# Antibody variants against a Rhodococcus DUF3263 protein

The target was a DUF3263 domain-containing protein from Rhodococcus.

Target sequence: MTGNTENVNRMMTFALHWFPHRGGPAAEIVAVLGMDTGEFFRCLNAQLHPNPPTPLRPEIVQKMKAVARRRLWLAG

Starting antibody Fv, numbered sequentially along each chain: VH: QVQLVQSGAEVKKPGASVKVSCKASGYTFTDYDMNWVRQAPGQGLEWMGEITSEFGIIYYDEKFQGRVTMTRDTSISTAYMELSRLRSDDTAVYYCARGSANGFDGLDYWGQGTTVTVSS VL: DIQMTQSPSFLSASVGDRVTITCRASQSIESVLAWYQQKPEKAPKRLIYKASTLASGVPSRFSGSGSGTEFTLTISSLQPEDFATYYCQQLLSEPLTFGQGTKLEIK

Here is the predicted structure of the unmutated complex.
């Protein structure tokens, strides 16, 4: 999940691109981040709570949280 | 009981616009996604776009980008789809359809359809 | 975009037959697939969601299976009222594409 700032930045960059597209296909998550979907969206949710590691508009944060919630439901 | 009631049939000329309404009842309007799907005569179903329940995120199929606008008025539980610069191949039945709360379980309730005919 | 391809496009079968319709995705959609039935001049009706979960009020002769890229809808004992066109839809990634449809005629 994390180990340094660069890994968190890669995760957040991926999320910013894909949140308008239901969070992205599992194959992209594996290929780009080396994570399965459950792992990624759990980590993303943790990074968004209480606030993301970099400042984002509150609207974007709420939309990312909603996407993560839906994808965790799907993975469970 | 969930119900989606659409506006009536429209006849339009090429170049015009059409706006179809979809009034929802029987559920909490903002808890479920709203989708628009069209079907040309004798053809299959074609997904046009959606407004998601949470925060109203809008996605359009790329083929309609620049011509379609999907909106909603949550105070009257009504969704709208407007298609501009109509062409004869936009002749179709246009459906609104409710998506699931989680967004993945398909379209469980459909409106009756609105026939839009585009002819010169 | 994820393309959904159904086969066959047209199917003729007798009452009581077991029929199978397939839907293939151009890339994995996990199990995020729904099946619909549409009768002439009517809106579609959802039959199956999440590939295999039967929607409320749908007769038990309908079933769905599959994951990844290949999915099937099965009608175990065809009834006269099953004359319709059947569609699959993937709901994993926008656009939420439908298959082209399978027209089932009862003979």
């Amino acid at each position: 999940m994390t180990g340094n700032t660069e890994n968190v930045n890669r995760m957040m960059t991926f999320a910013l691109h894909w949140f308008p597209h239901r969070g992205g296909p599992a194959a992209e998550i594996v290929a780009v981040l080396g994570m399965d979907t459950g792992e990624f969206f759990r980590c993303l949710n943790a990074q968004l709570h209480p606030n993301p590691p970099t400042p984002l508009r509150p609207e974007i944060v709420q939309k990312m949280k909603a996407v993560a919630r839906r994808r965790l439901w799907l993975a469970g | 009981q969930v119900q989606l009631v659409q506006s009536g049939a429209e006849v339009k000329k090429p170049g015009a616009s059409v706006k179809v309404s979809c009034k929802a009842s029987g559920y909490t309007f903002t808890d479920y996604d709203m989708n628009w799907v069209r079907q040309a005569p004798g053809q299959g179903l074609e997904w046009m776009g959606e407004i998601t329940s949470e925060f109203g995120i809008i996605y359009y199929d790329e083929k309609f980008q620049g011509r379609v606008t999907m909106t909603r008025d949550t105070s009257i539980s009504t969704a709208y789809m407007e298609l501009s610069r109509l062409r004869s191949d936009d002749t179709a039945v246009y459906y609104c359809a409710r998506g699931s709360a989680n967004g993945f379980d398909g379209l469980d309730y459909w409106g009756q359809g609105t026939t839009v005919t585009v002819s010169s | 975009d994820i393309q959904m391809t159904q086969s066959p496009s047209f199917l003729s079968a007798s009452v009581g037959d077991r029929v199978t319709i397939t839907c293939r995705a151009s890339q994995s959609i996990e199990s995020v697939l729904a099946w619909y039935q549409q009768k002439p001049e009517k809106a579609p009706k959802r039959l199956i969601y999440k590939a295999s979960t039967l929607a409320s009020g749908v007769p038990s002769r309908f079933s769905g299976s599959g994951s990844g890229t290949e999915f099937t809808l099965t009608i175990s004992s065809l009834q006269p009222e099953d004359f319709a066109t059947y569609y699959c839809q993937q709901l994993l990634s926008e656009p939420l594409t439908f298959g082209q449809g399978t027209k089932l005629e009862i003979k």

All structures and binding effects described here were predicted by computation, not measured in experiments.

## The CDR loops around Arg22 and Arg70

Trial 1 made the edits H:F55Y/L:L92F (H: and L: mark the heavy and light chains; target residues have no prefix). H:Phe55 lay against Gln62, Lys63 and Ala66, while L:Leu92 grazed Arg22, Arg71 and Leu74. When the pair was introduced into the starting design, predicted binding declined. The variant could not be placed reliably, although crowding by either larger side chain was a possible cause.

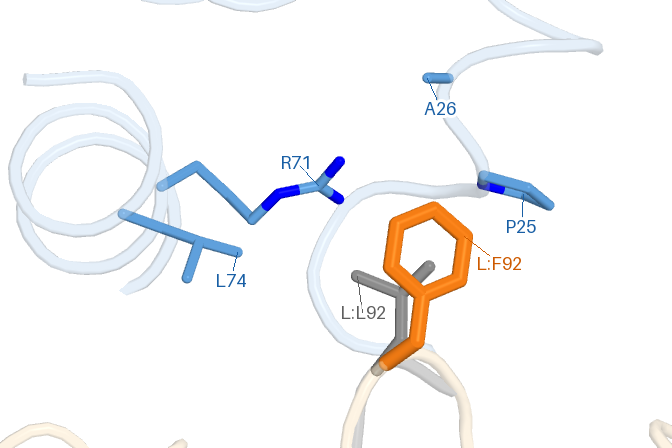
L:L92F is overlaid on the earlier pose, with the old side chain gray, the new one orange, and target residues Pro25, Ala26, Arg71 and Leu74 blue. In every panel, a dashed line is a polar contact in that particular model; the text goes by what most predictions agree on, which may be fewer bonds.

Trial 2 tested H:G103D/L:S93R. The backbone of H:Gly103 hydrogen-bonded to Arg22, and L:Ser93 brushed His21 and Arg22. Under these edits, the modelled interface became weaker. Its geometry was uncertain, but the loop may have needed glycine's small size or flexibility to reach Arg22.

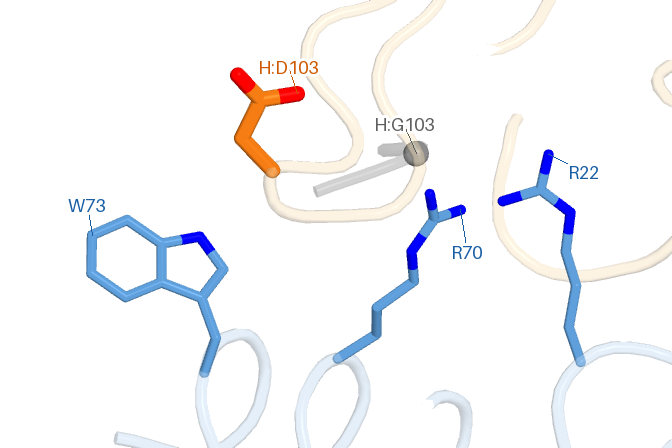
H:G103D is laid onto the earlier pose beside Arg22, Arg70 and Trp73.

Trial 3, H:F104T, removed a ring that rested on Arg70 and Leu74. The variant was predicted to bind the target worse. No dependable pose emerged, but threonine was probably too short to cover the leucine and the hydrocarbon stem of the arginine.

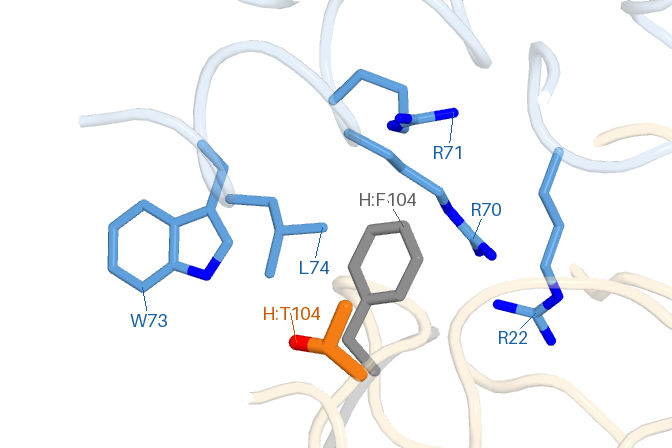
H:F104T is superimposed on the earlier pose among Arg22, Arg70, Arg71, Trp73 and Leu74.

Trial 4, H:G103N/H:F104A, changed both the glycine bonded to Arg22 and the ring on Arg70 and Leu74. When these edits entered the current lead, still the starting design, computed binding declined. The new contacts were unresolved; lost packing, a stiffer loop or both could have been responsible.

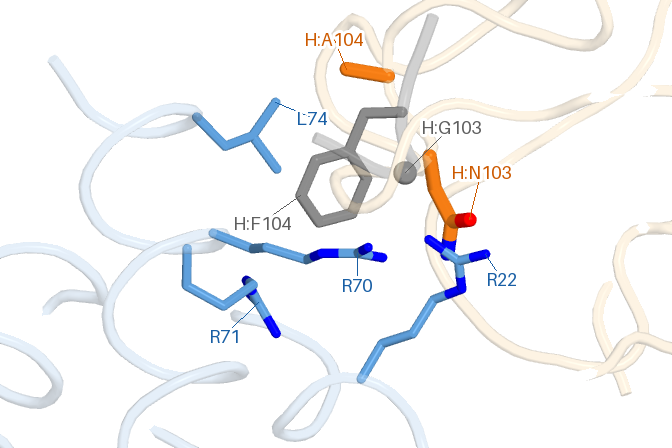
H:G103N/H:F104A is shown on the earlier pose with Arg22, Arg70, Arg71 and Leu74.

## CDR-H3 beside Trp73 and Leu74

Trial 5 introduced H:Y59V/H:N102D, replacing the side chains that touched His21 and Trp73, respectively. Under this pair, the predicted interface became weaker, and no pose could be trusted. Valine may have fallen short of His21, or aspartate may have paid a penalty for shedding water beside the tryptophan.

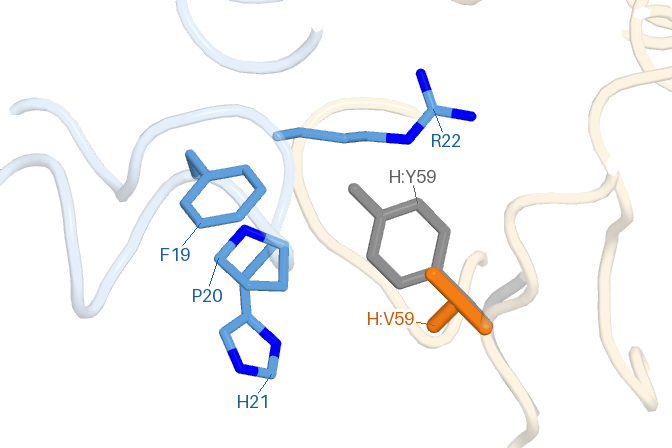
H:Y59V is overlaid on the earlier pose near Phe19, Pro20, His21 and Arg22.

Trial 6 tested H:N102E/L:L96F. H:Asn102 sat against Trp73, and L:Leu96 against Arg22. This variant bound the target worse in the model, with no clear placement. An acid may have been a poor neighbour for the electron-rich ring of Trp73, although phenylalanine could equally have crowded Arg22.

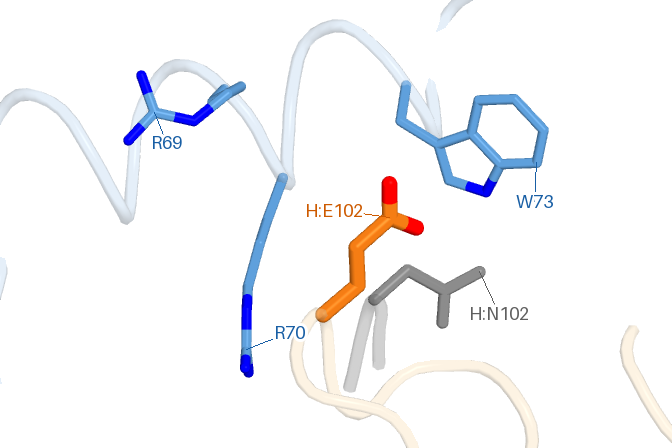
H:N102E is laid onto the earlier pose beside Arg69, Arg70 and Trp73.

Trial 7 made the edits H:A101S/H:N102K. H:Ala101 hydrogen-bonded to Arg70 through its backbone, next to the contact between H:Asn102 and Trp73. When the pair was introduced, predicted binding improved, and the variant became the current lead. H:Ser101 only skimmed Arg70, H:Lys102 lay against Trp73, and L:Leu92 gained contact with Pro25. Lysine's long, positively charged side chain plausibly suited the aromatic ring, but neither edit was tested alone.

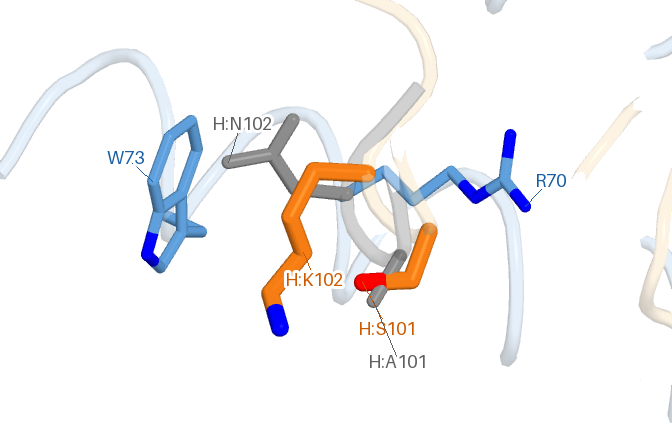
H:A101S/H:N102K is shown with Arg70 and Trp73.

Trial 8 tested H:F104L/H:D105Y. H:Phe104 still covered Arg70 and Leu74, whereas H:Asp105 scarcely reached Trp73. Under these edits, the computed interface became far weaker. Without a reliable pose, the loss of the ring at H:104 could not be distinguished from the added bulk and lost charge at H:105.

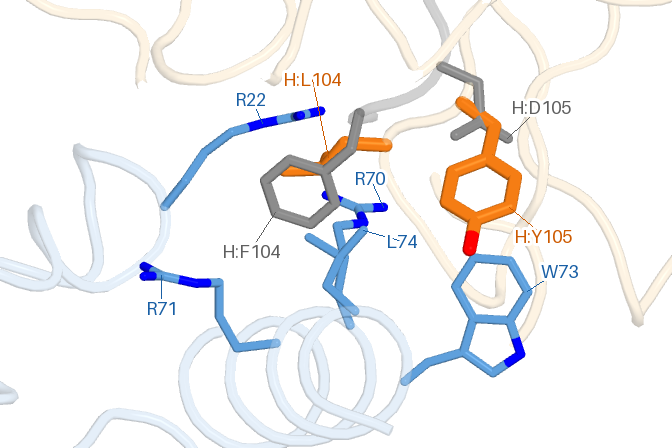
H:F104L/H:D105Y appears among Arg22, Arg70, Arg71, Trp73 and Leu74.

Trial 9, H:G103Y/L:E94W, altered two partners of Arg22. H:Gly103 offered it a backbone hydrogen bond, while L:Glu94 formed a salt bridge with it and lay against the His21–Arg22 loop. The variant was predicted to bind far worse. Its contacts could not be assigned, but there may have been too little room for two large rings.

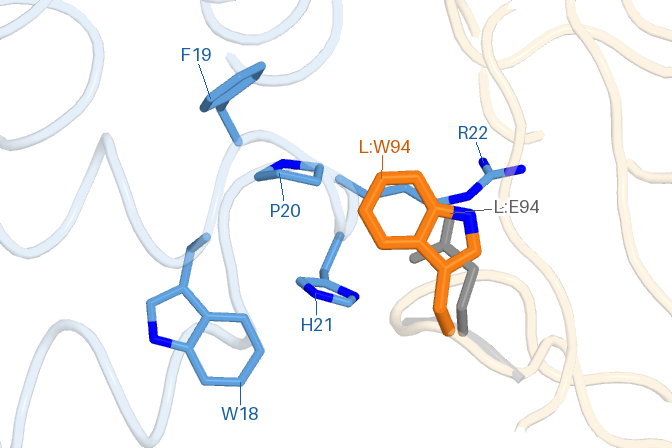
L:E94W is superimposed on the earlier pose beside Trp18, Phe19, Pro20, His21 and Arg22.

## The heavy chain along the target helix

Trial 10 introduced H:E54D/H:F104W. H:Glu54 touched Ala66 and formed a salt bridge with Arg69, and H:Phe104 rested on Arg70 and Leu74. When these edits were added, modelled binding improved, and both were carried forward.

H:Asp54 kept the glutamate's contacts and also paired with Arg70. H:Trp104 spread across Arg22, Arg70, Arg71 and Leu74 and hydrogen-bonded to the backbone of Arg70. Elsewhere, H:Thr52 settled against Arg70, while H:Tyr59 lost a hydrogen bond to the backbone of Phe19. Tryptophan offers a broader surface than phenylalanine and an NH donor, which probably helped, although the added salt bridge may also have contributed.

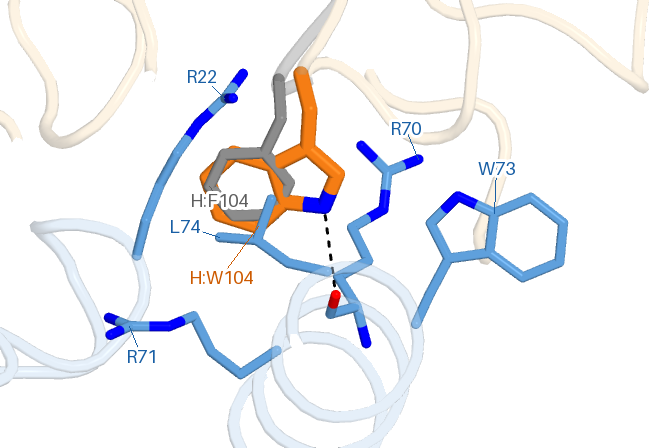
H:F104W is shown among Arg22, Arg70, Arg71, Trp73 and Leu74.

Trial 11 tested H:I58E/H:K102L. H:Ile58 made only glancing contact with Lys63; H:Lys102 lay against Arg70 and Trp73, with its backbone bonded to Arg70. Under this pair, the predicted interface became far weaker. The pose was uncertain, but losing the positive charge beside Trp73, or disturbing CDR-H2 with glutamate, could have explained the decline.

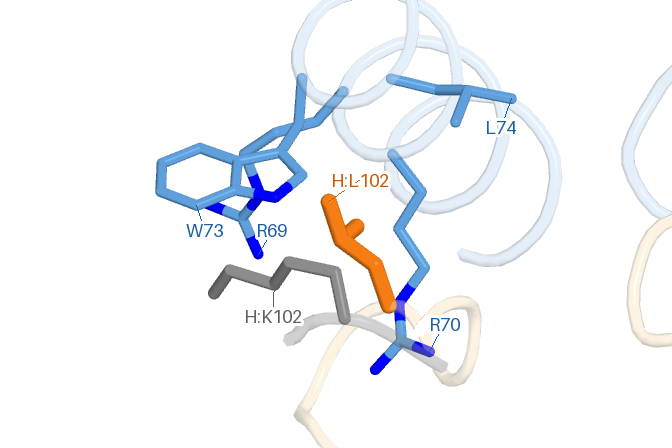
H:K102L is overlaid on the earlier pose with Arg69, Arg70, Trp73 and Leu74.

## Where the target loop meets the helix

Trial 12 made the edits H:W104I/L:E94D. H:Trp104 spanned Arg22 and the helix, while L:Glu94 had hydrogen bonds to His21 and Arg22 and a salt bridge to the latter. The variant was computed to bind far worse and had no convincing pose. Isoleucine probably could not fill the tryptophan's space, and the shorter acid may have added to the loss.

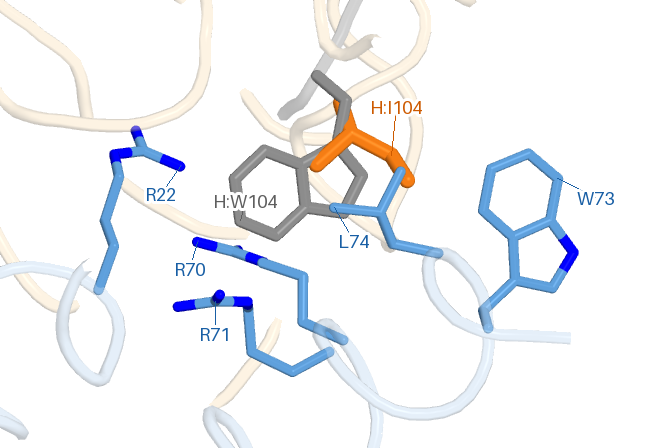
H:W104I appears beside Arg22, Arg70, Arg71, Trp73 and Leu74.

Trial 13, H:D33Y/L:E30L, replaced two acids. H:Asp33 formed a salt bridge with Arg70; L:Glu30 formed one with Arg71 and hydrogen-bonded to the backbone of Ala26. When the edits entered the current lead, predicted binding declined sharply. No reliable structure resulted, but neither replacement could balance an arginine's charge, a likely cause at one or both sites.

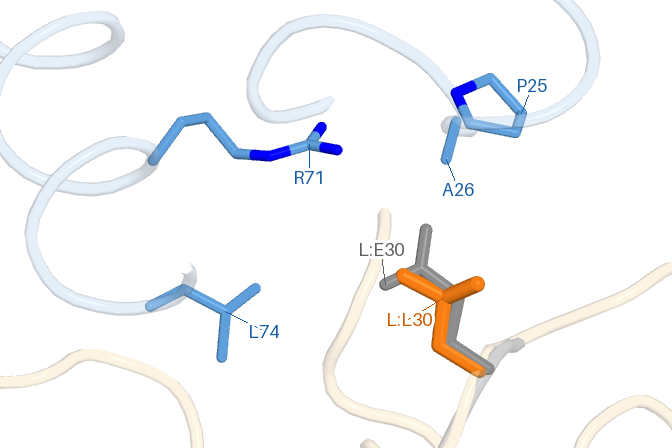
L:E30L is laid onto the earlier pose near Pro25, Ala26, Arg71 and Leu74.

Trial 14 tested L:E94N alone, replacing the glutamate that hydrogen-bonded to the His21–Arg22 loop and paired with the charge of Arg22. Under this edit, the modelled interface became stronger, and the variant became the current lead. L:Asn94 kept the backbone hydrogen bond to His21, lay against Arg22 and hydrogen-bonded to it, while L:Ser93 lost its packing against His21. The salt bridge was apparently dispensable, perhaps because H:Glu50 already paired with Arg22 and a neutral amide was easier to bury.

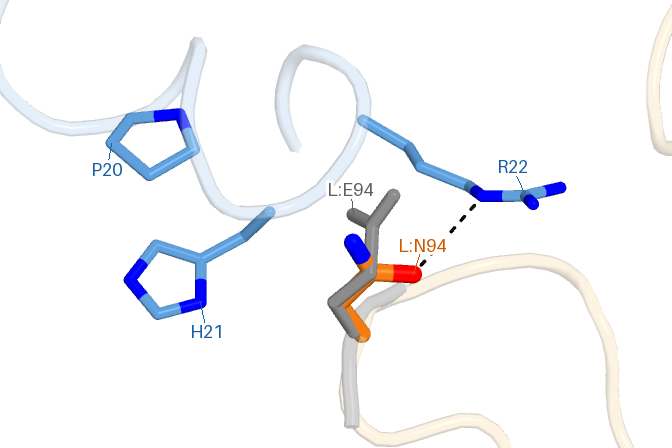
L:E94N is shown with Pro20, His21 and Arg22.

Trial 15, H:W104G, removed the side chain touching Arg22, Arg70, Arg71 and Leu74. The variant was predicted to bind far worse. H:Gly104 merely brushed Leu74, and backbone hydrogen bonds disappeared from H:Lys102 to Arg70 and from H:Gly103 and L:Leu91 to Arg22. New contacts of H:Phe55 with Ala66 and H:Tyr59 with Arg22 did not compensate. The tryptophan therefore seemed to position its neighbours as well as to fill space.

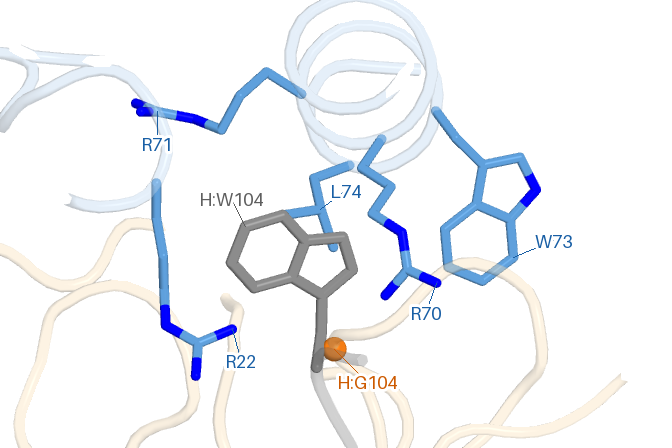
H:W104G appears among Arg22, Arg70, Arg71, Trp73 and Leu74.

## CDR-H1 and CDR-H2 around Arg70

Trial 16, H:S53Y, replaced a serine that hydrogen-bonded to Arg70. When it was introduced, predicted binding held roughly steady, and the edit was not kept. H:Tyr53 leaned against Arg70, while H:Phe55 gained contact with Ala66 and L:Asn94 with His21. The added packing may have offset the lost hydrogen bond.

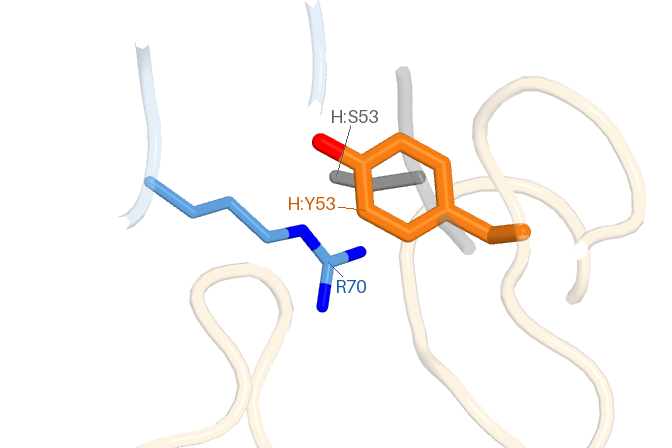
H:S53Y is shown beside Arg70.

Trial 17 tested H:D33E/H:T52V. Both original residues met Arg70, H:Asp33 through a salt bridge and H:Thr52 through packing. Under these edits, the computed interface became far weaker, leaving no dependable pose. Glutamate preserved charge and valine roughly preserved shape, so the acid's length, the threonine's hydroxyl or both probably mattered.

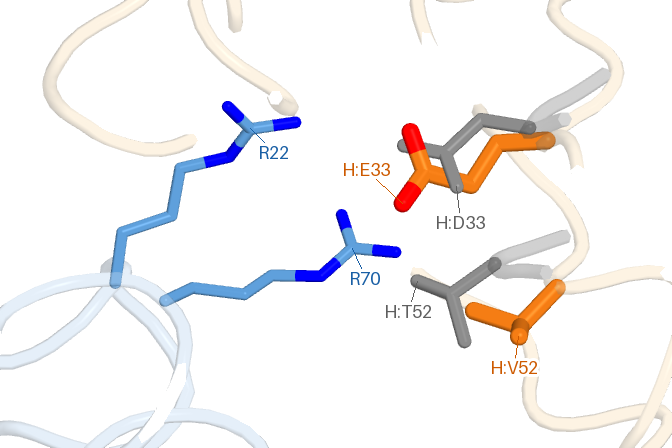
H:D33E/H:T52V is overlaid on the earlier pose with Arg22 and Arg70.

## The whole interface

The best design came from trial 14 and carried H:E54D/H:A101S/H:N102K/H:F104W/L:E94N. Its predicted binding was far better than that of the starting design, and its interface was modelled with moderate confidence.

Final sequence: VH: QVQLVQSGAEVKKPGASVKVSCKASGYTFTDYDMNWVRQAPGQGLEWMGEITSDFGIIYYDEKFQGRVTMTRDTSISTAYMELSRLRSDDTAVYYCARGSSKGWDGLDYWGQGTTVTVSS VL: DIQMTQSPSFLSASVGDRVTITCRASQSIESVLAWYQQKPEKAPKRLIYKASTLASGVPSRFSGSGSGTEFTLTISSLQPEDFATYYCQQLLSNPLTFGQGTKLEIK

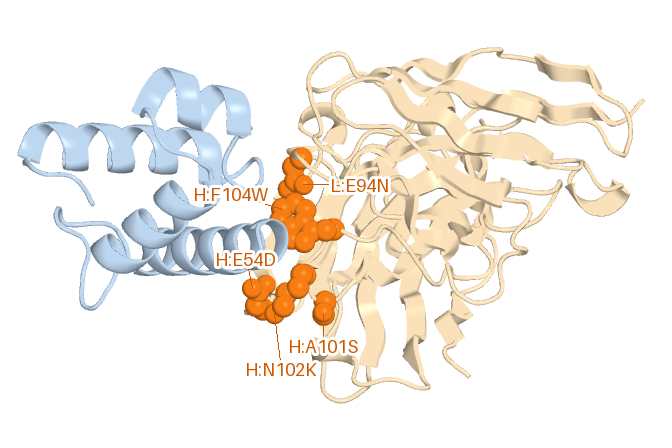
The final complex is shown with the target pale blue, the binder pale orange, and side chains that differ from the start as orange spheres.

The predictions favored a large aromatic residue at H:104, with tryptophan linking Arg22 to the helix at Arg70, Arg71 and Leu74. Around it, acids met the target's arginines: H:Asp33 at Arg70, H:Asp54 at Arg69 and Arg70, H:Glu50 at Arg22 and L:Glu30 at Arg71. At L:94, however, neutral asparagine was preferred to glutamate, and H:53 accepted either serine or tyrosine.

The clearest thing to avoid was a small side chain at H:104. More tentatively, because the evidence came from paired edits, the predictions favored lysine over an acid or leucine at H:102, glycine over anything larger at H:103, and keeping H:Asp33 and H:Thr52 beside Arg70 in preference to even their close chemical relatives.